# Minibinder designs against a cyanobacterial ATP-grasp protein

The target is an ATP-grasp fold PylC-type domain-containing protein from Cyanobacteriota.

Target sequence: MIPKIVNRTAGKWAFDKLANVLSESLWVDIEEDFGDINYILCADKQNAHKINSFIPIESINIAADKRKIEKKFNQYLVARPNTFLADNEKEVELILLEYPHIQWILKYPIGCGGIHHRFIEDINQIPKGWPQPFLLQEFIQLERPEVYRLYCVDGEIFGFNARRFKDTSNKTPWVSHANGAVYEYGETPNREAREMAKTALISTGLYDSFGVVDILKKEDDKWYVLEVGTDGIYNYVDREVENQNLFDELNERLAKAFWQKIGTPPWGKNWSYKN

Starting binder: SRSGKFSNEEVKEAYRDARALARNSEAFEEEAEDEGDEEKFKEFMDLFYQLDSLLNSLYDDDDDDDDDVLDEVIDNVDEEKLDEIVEKLLEIME

Here is the predicted structure of the unmutated complex.
């Protein structure tokens, strides 16, 4: 059984550092072609039903498309902001009219950082060619904008961090590193938050492999899930959060979980990537 | 077949490559920021959005094997606009 880290598209250079870190951590070669079992960083979806992948291909596809995430969150009753999939502009108009007190975000299905997301008050604001069904989500305004990210490997939520702006007066709606947010310590998410994140991961098929969950805490102490992802695992977060070894623990857990799915780690069941 | 700069197969390949990259956009964003290439990431996402809007905007289709549907869409899109977007995307992804 030949394991591989798959980094296979044009633009694969964008993942060279991550691929090298994972290759070193997992002791697995980086390839463009699929092996017998794969850790997929970047690949097209062709023949996905035939590919044995540590993170299931279907789960990667769900996590990459916010409309598919919403279908799963709705099915599993994941606690989240008010969210609708509208089949056409008339349905969008009805939603806007029925909920005039909600500040709605029109979300683009693929991508991160809110780059193409926009507030919407009128169907005339929908750009031409926007993918359907339209994804509308309630914007949750916090006094201090923040997002928590929880990390899960092999059925265990083991770590978290927060993203916030250093300037506490900054009310920018998109709390992303690209907009100047930094990774920080936060309060430890409580049991309810962790159970909700577990449900989100189960609904999208990520719980038994790897996934991250972005959540926020409303001012009434209720936690809401914003998103799940499979690509938010980089040593960059440890650089901004003093005395945190989240990246090292993540890689150790990934290596253990990946090789256990293969059946036999290259150096036995007591393997530690640090040794 | 197209008489422009790119064949339908070249357009589809570029689109699938760009989509694969966009599906991992957080990884791309973080590495671009670390390398000082934030504008490259932003330009890529804008171009991908334009291409995705042209090729996939009318239907939520989960079947990625719909080559005939893509061929029909490509044949009916502004050829010059499509070629410009594809050329710029390939340059960024190179």
């Amino acid at each position: 059984m030949i394991p591989k880290i798959v980094n296979r598209t044009a633009g694969k250079w964008a993942f060279d550092k991550l691929a090298n870190v994972l290759s070193e951590s997992l002791w697995v070669d980086i390839e463009e072609d699929f092996g017998d079992i794969n850790y997929i960083l970047c690949a097209d979806k062709q023949n996905a039903h035939k590919i044995n992948s540590f993170i299931p291909i279907e789960s990667i596809n769900i996590a990459a498309d916010k409309r598919k995430i919403e279908k799963k969150f709705n099915q599993y009753l994941v606690a989240r902001p008010n969210t609708f999939l509208a089949d056409n502009e008339k349905e969008v108009e009805l939603i806007l009219l029925e909920y005039p007190h909600i500040q709605w975000i029109l979300k683009y299905p693929i991508g991160c950082g809110g780059i193409h997301h926009r507030f919407i008050e009128d169907i005339n604001q929908i750009p031409k060619g926007w993918p359907q069904p339209f994804l509308l989500q309630e914007f949750i305004q916090l006094e201090r904008p923040e997002v928590y990210r929880l990390y899960c490997v092999d059925g265990e939520i083991f770590g978290f961090n927060a993203r916030r702006f250093k300037d506490t007066s900054n009310k920018t709606p998109w709390v992303s590193h690209a907009n100047g947010a930094v990774y920080e310590y936060g309060e430890t998410p409580n049991r309810e938050a962790r159970e909700m994140a577990k449900t989100a991961l189960i609904s999208t098929g990520l719980y038994d492999s790897f996934g991250v969950v972005d959540i926020l805490k409303k001012e009434d102490d209720k936690w809401y899930v914003l998103e799940v992802g499979t690509d938010g695992i980089y040593n960059y977060v440890d650089r901004e959060v003093e005395n945190q070894n989240l990246f090292d623990e993540l890689n150790e857990r990934l290596a253990k979980a990946f090789w256990q799915k293969i059946g036999t780690p290259p150096w036995g069941k007591n393997w530690s990537y640090k040794n | 077949s197209r008489s422009g700069k790119f064949s339908n197969e070249e357009v589809k390949e570029a689109y699938r490559d760009a989509r694969a990259l966009a599906r991992n956009s957080e990884a791309f964003e973080e590495e671009a920021e670390d390398e000082g290439d934030e504008e490259k990431f932003k330009e890529f996402m804008d171009l991908f959005y334009q291409l995705d809007s042209l090729l996939n905007s009318l239907y939520d289709d989960d079947d990625d094997d719909d080559d005939d549907v893509l061929d029909e869409v490509i044949d009916n899109v502004d050829e010059e606009k499509l070629d410009e977007i594809v050329e710029k995307l390939l340059e960024i992804m190179e």

All structures and outcomes come from comparing computationally predicted interfaces, not from measurement.

## 1. E30N and L58Y

The starting binder is the first template. Its Glu30, in helix 2, rests against target His177 and Tyr236, while its loop residue Leu58 grazes Gln132. Carrying E30N and L58Y, the binder forms a predicted interaction that roughly matches the template's.

Asn30 keeps Tyr236 and trades His177 for Tyr234, which may be an even exchange. Tyr58 makes no lasting contact. The template stays.

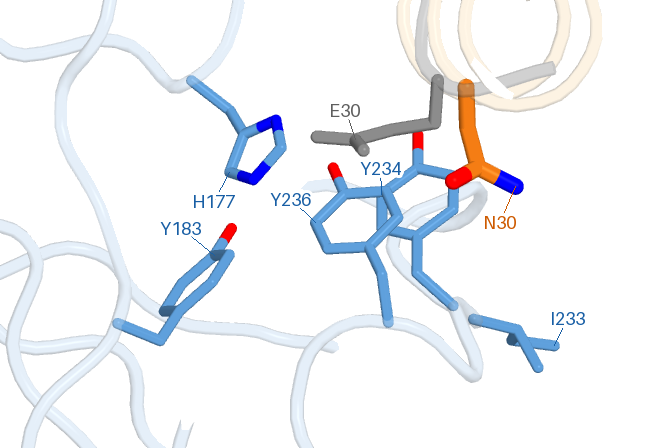
E30N beside target His177, Tyr234 and Tyr236, with the old side chain gray, the new one orange and target residues blue. Each close-up shows one of several predicted models, with close polar atoms joined by dashes; the text goes by what most predictions agree on, which may be fewer bonds.

## 2. E26R and D64M

Binder Glu26, in helix 2, touches target Cys112 and Gly232 and forms a salt bridge with Arg149, but lies near negative Asp231. Binder Asp64, in helix 4, brushes Lys45. These changes keep predicted affinity about unchanged.

Arg26 pairs with target Glu227 and Asp231 while approaching positive Arg149. With both charges nearby, either sign probably meets some attraction and some repulsion. Met64 finds no stable partner.

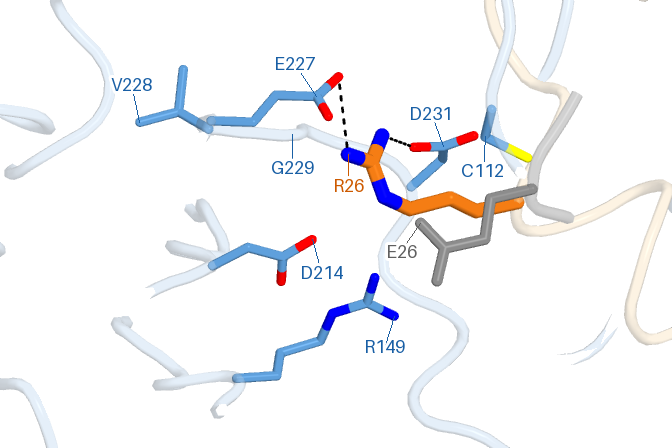
E26R among target Arg149, Glu227 and Asp231.

## 3. E29D and E33D

In binder helix 2, Glu29 leans on target Ala178 and Glu33 hydrogen-bonds to His177. The E29D and E33D variant is predicted to bind far worse than the template.

Asp29 still touches Ala178, but Asp33 disengages, and binder Asp34 and Glu35 lose their salt bridges to target Arg239 and Lys17. Shortening both side chains by a methylene may unsettle this stretch of helix, though neither change is isolated.

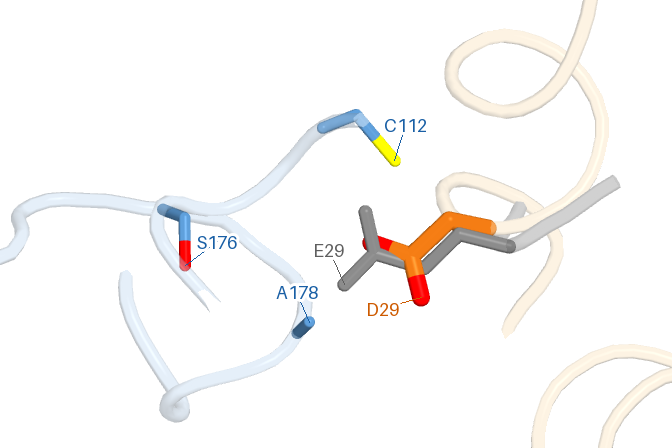
E29D near target Ser176 and Ala178.

## 4. N24I and E35D

Binder loop residue Asn24 lies against target Phe15 and hydrogen-bonds to the Leu41 backbone. Binder Glu35, in helix 2, pairs with Lys17. With both changes, modelled target engagement is reduced relative to the template.

Ile24 touches Phe15 and Asp231, but its side chain cannot hydrogen-bond. Asp35 loses Lys17, and binder Asp34 loses Arg239. The combined loss of polar contacts is a plausible cause.

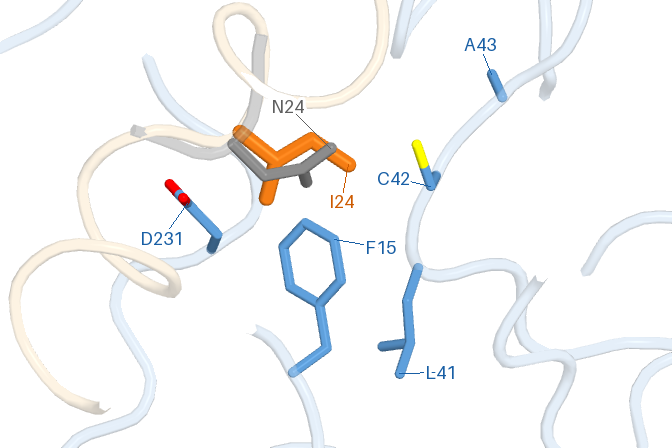
N24I with target Phe15, Leu41 and Asp231.

## 5. E26V and E31R

Binder Glu26 sits near target Arg149 and Asp231, and Glu31, also in helix 2, contacts Ala14 and Lys17. E26V and E31R leave an about equally good binder in the prediction.

Val26 sheds both a salt bridge and a repulsion. Arg31 pairs with target Asp16 and hydrogen-bonds to the Trp13 backbone, while binder Glu35 loses Lys17. Gains and losses seem to cancel.

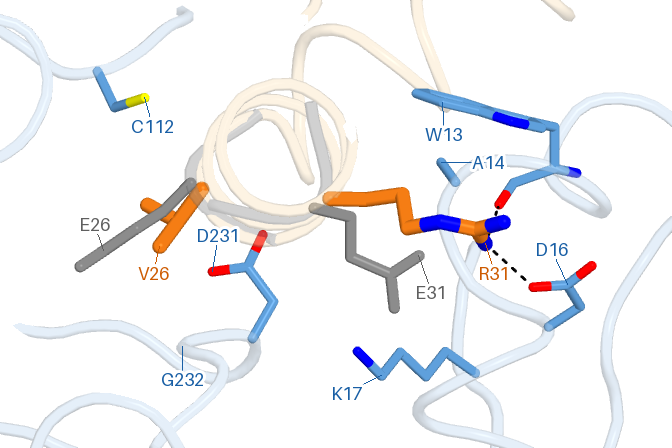
E26V and E31R with target Trp13, Asp16, Cys112 and Asp231.

## 6. E31F and E33D

Binder Glu31 touches target Ala14 and Lys17, and Glu33 bonds to target His177. Together, the changes are roughly neutral for predicted binding.

Phe31 settles against target Lys17, Leu18 and Asn235. Asp33 takes over the salt bridges to Arg239 and Lys17 from binder Asp34 and Glu35. Given design 3, the effect of Asp33 apparently depends on its neighbours.

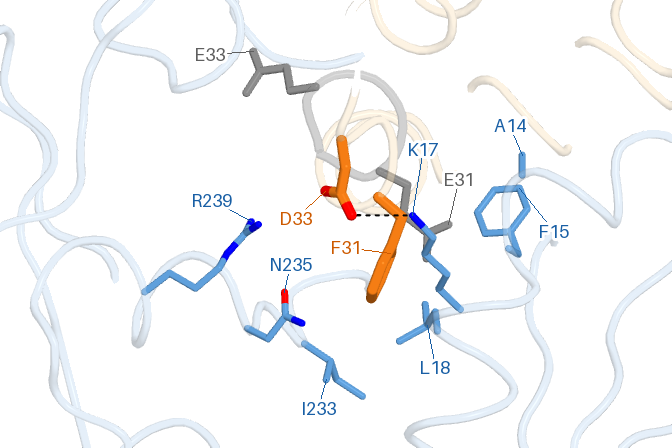
E31F and E33D near target Lys17, Leu18, Asn235 and Arg239.

## 7. E33K and D64H

Binder Glu33 hydrogen-bonds to target His177, and binder Asp64 skims Lys45. With E33K and D64H, the computed interaction is about as strong as the template's.

Lys33 bonds to the His177 backbone, suggesting that reach matters more than charge for this contact. His64 has no persistent partner.

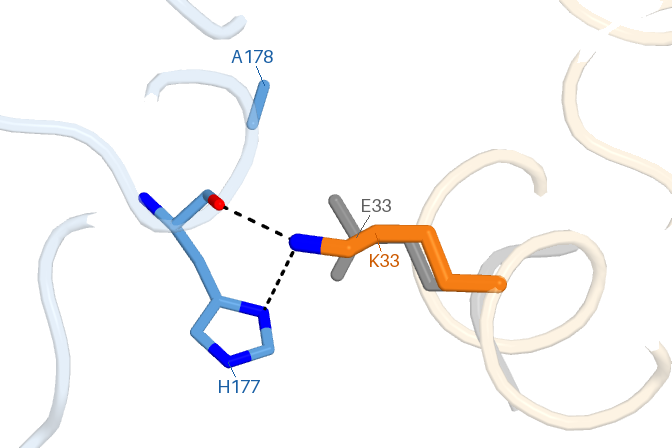
E33K beside target His177 and Ala178.

## 8. K12R and E29R

Binder Lys12, in helix 1, has no regular target contact, while Glu29 rests on target Ala178. The pair of changes raises predicted affinity, and this design becomes the template.

Arg29 keeps Ala178 and adds a hydrogen bond to His177, as suits a long side chain rich in donors. Arg12 remains unengaged, so Arg29 is the likelier contributor, although neither is tested alone.

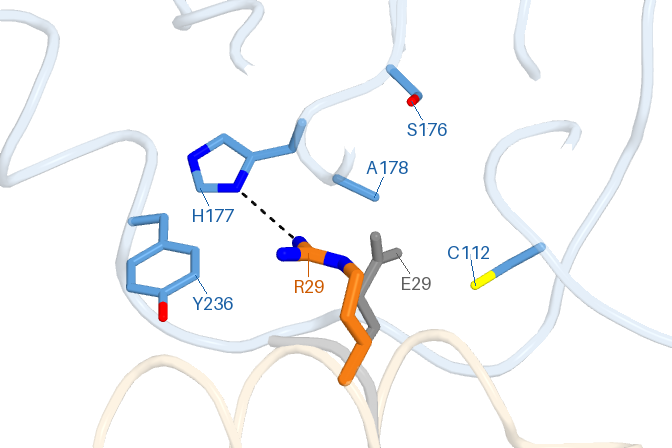
E29R with target Ser176, His177 and Ala178.

## 9. E35K and S53L

In the new template, binder Glu35 no longer holds a target partner. Ser53, in binder helix 3, touches target Gly129. The E35K and S53L variant is predicted to bind better, and both changes join the template.

Leu53 covers Gly129 and Trp130, plausibly burying more nonpolar surface, while Lys35 only grazes target Trp13. Binder Asn24 and Glu30 also gain hydrogen bonds to the target backbone at Ala43 and Ile233. Each change's share is unresolved.

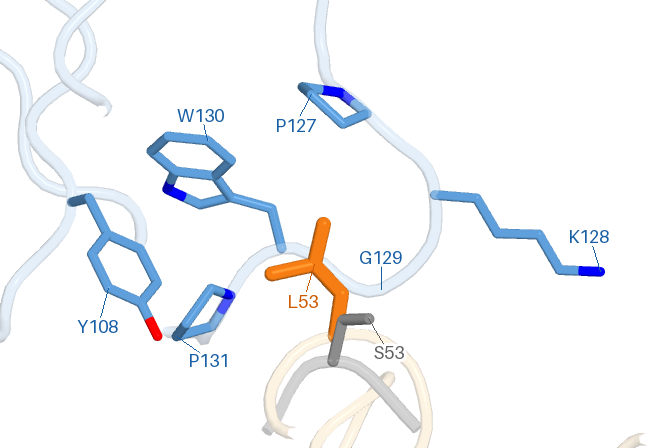
S53L near target Tyr108, Gly129 and Trp130.

## 10. A27F and R29K

In binder helix 2, Ala27 sits against target Phe15, and Arg29 engages His177 and Ala178. The changes reduce predicted engagement relative to the template and are dropped.

Lys29 preserves the arginine's contacts. Phe27 adds target Leu18 and Asp231, but binder Asn24 loses Cys42 and Ala43. The bulky ring may displace the adjacent binder loop, though a cost from lysine cannot be excluded.

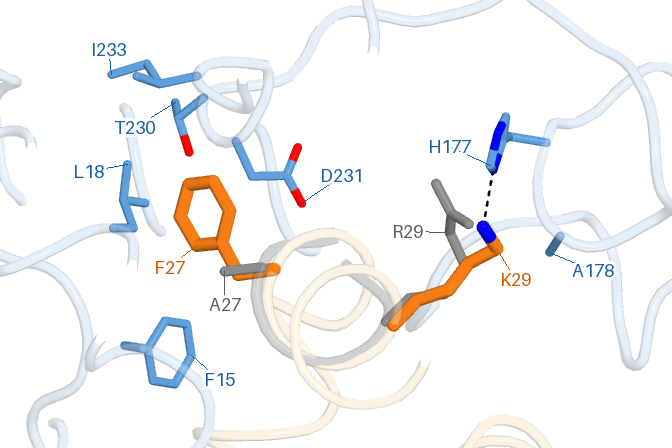
A27F and R29K with target Phe15, Leu18, His177 and Ala178.

## 11. R23I and D60G

Binder Arg23, in helix 1, lies against target Ala64 and Ile110, and binder loop residue Asp60 brushes Gln132. R23I and D60G leave a binder expected to be about as good as the template.

Ile23 keeps both partners, suggesting that nonpolar contact suffices here. Gly60 stays marginal.

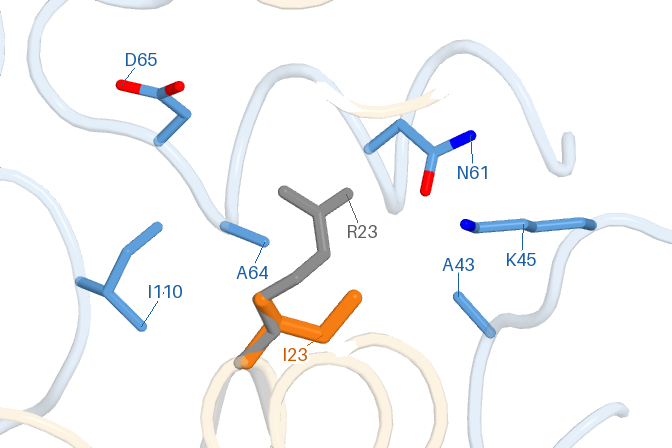
R23I beside target Ala64 and Ile110.

## 12. L21V and M93L

Binder Leu21, in helix 1, contacts target Phe15. Met93, in binder helix 6, lightly touches Ala10, Gly11 and Trp13. The changes are about neutral for modelled binding.

Val21 retains Phe15 and adds Ala10, so a smaller hydrophobic residue seems adequate. Leu93 only skims Ala10.

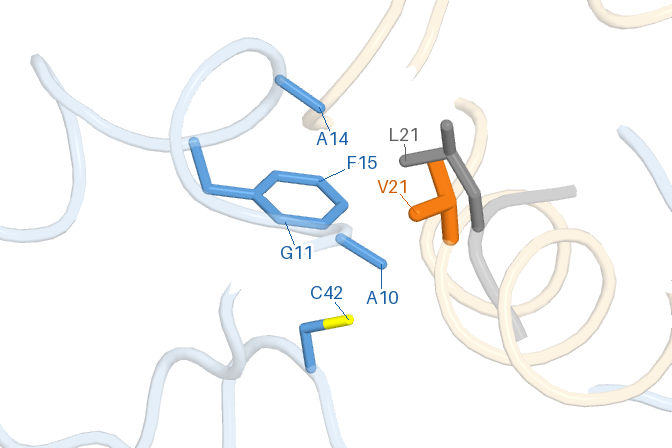
L21V near target Ala10 and Phe15.

## 13. L21V and E94Q

The template still has Leu21 against target Phe15, and its terminal Glu94 grazes Trp13. Carrying L21V and E94Q, the binder forms a predicted interaction comparable to the template's.

Val21 here meets target Ala10, Trp13, Ala14 and Phe15, while Gln94 remains peripheral. The contacts do not explain why this wider footprint brings no gain.

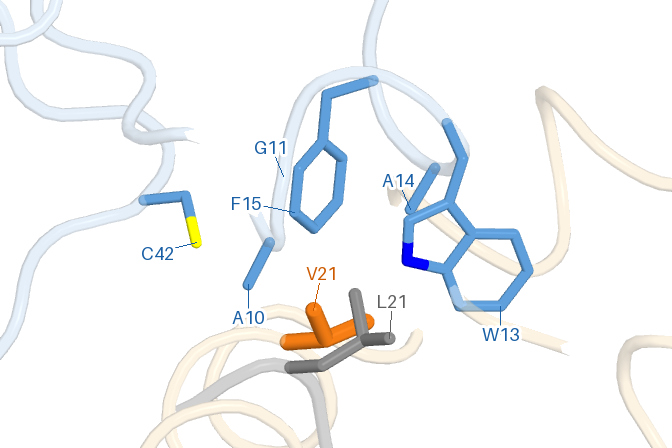
L21V among target Ala10, Trp13, Ala14 and Phe15.

## 14. R16E and E31Q

Binder Arg16, in helix 1, lacks a stable contact, and Glu31 now only brushes target Trp13, Ala14 and Lys17. These changes keep computed affinity essentially level.

Gln31 hydrogen-bonds to the target backbone at Trp13, Asp16 and Lys17, and Glu16 grazes target Lys45. The new bonds may merely replace bonds to water.

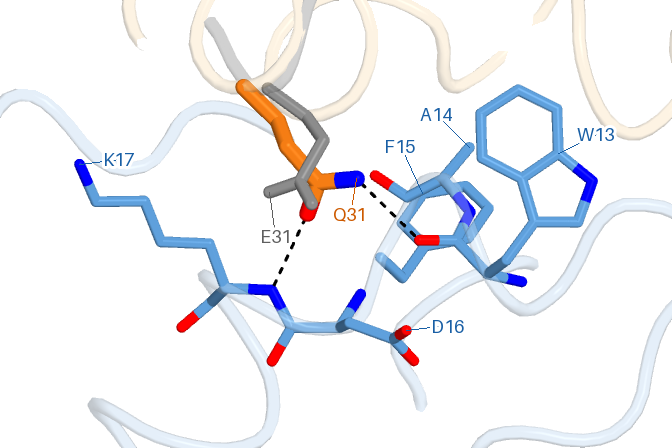
E31Q with target Trp13, Asp16 and Lys17.

## What the predictions favor

Design 9 is the best overall, carrying K12R, E29R, E35K and S53L, and is predicted to bind better than the start.

Final binder: SRSGKFSNEEVREAYRDARALARNSEAFREEAEDKGDEEKFKEFMDLFYQLDLLLNSLYDDDDDDDDDVLDEVIDNVDEEKLDEIVEKLLEIME

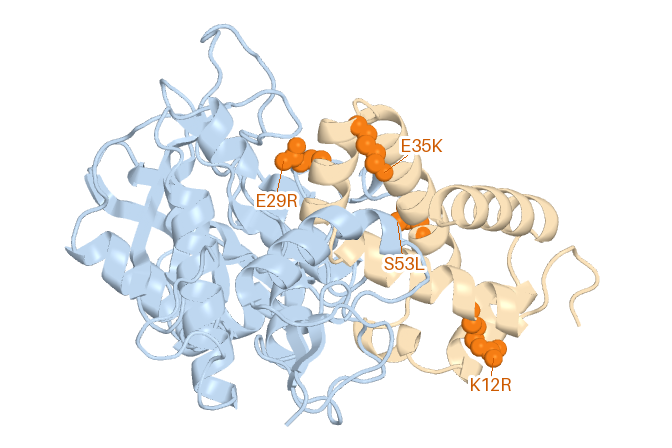
The final complex, with the target pale blue, the binder pale orange and side chains differing from the start as orange spheres.

Binder residues 24 to 30 form the centre of the modelled interface. Asn24, Ser25 and Glu30 hydrogen-bond to the target backbone, while Ala27 and nearby Leu21 meet target Phe15, and Phe28 meets Trp13. In binder helix 3, Tyr49, Asp52 and Leu53 engage the patch around target Tyr108 and Trp130.

Because changes come in pairs, single-position preferences are inferences. The predictions favor a long hydrogen-bond donor, arginine, at binder position 29 facing His177, and a hydrophobic residue at 53 facing Trp130. They also favor keeping a polar amide at 24, a small residue at 27 and an aliphatic one at 21. Positions 23, 26, 31 and 64 tolerate quite different chemistry.

The combinations to avoid are aspartate at both 29 and 33, isoleucine at 24 with aspartate at 35, and phenylalanine at 27 with lysine at 29.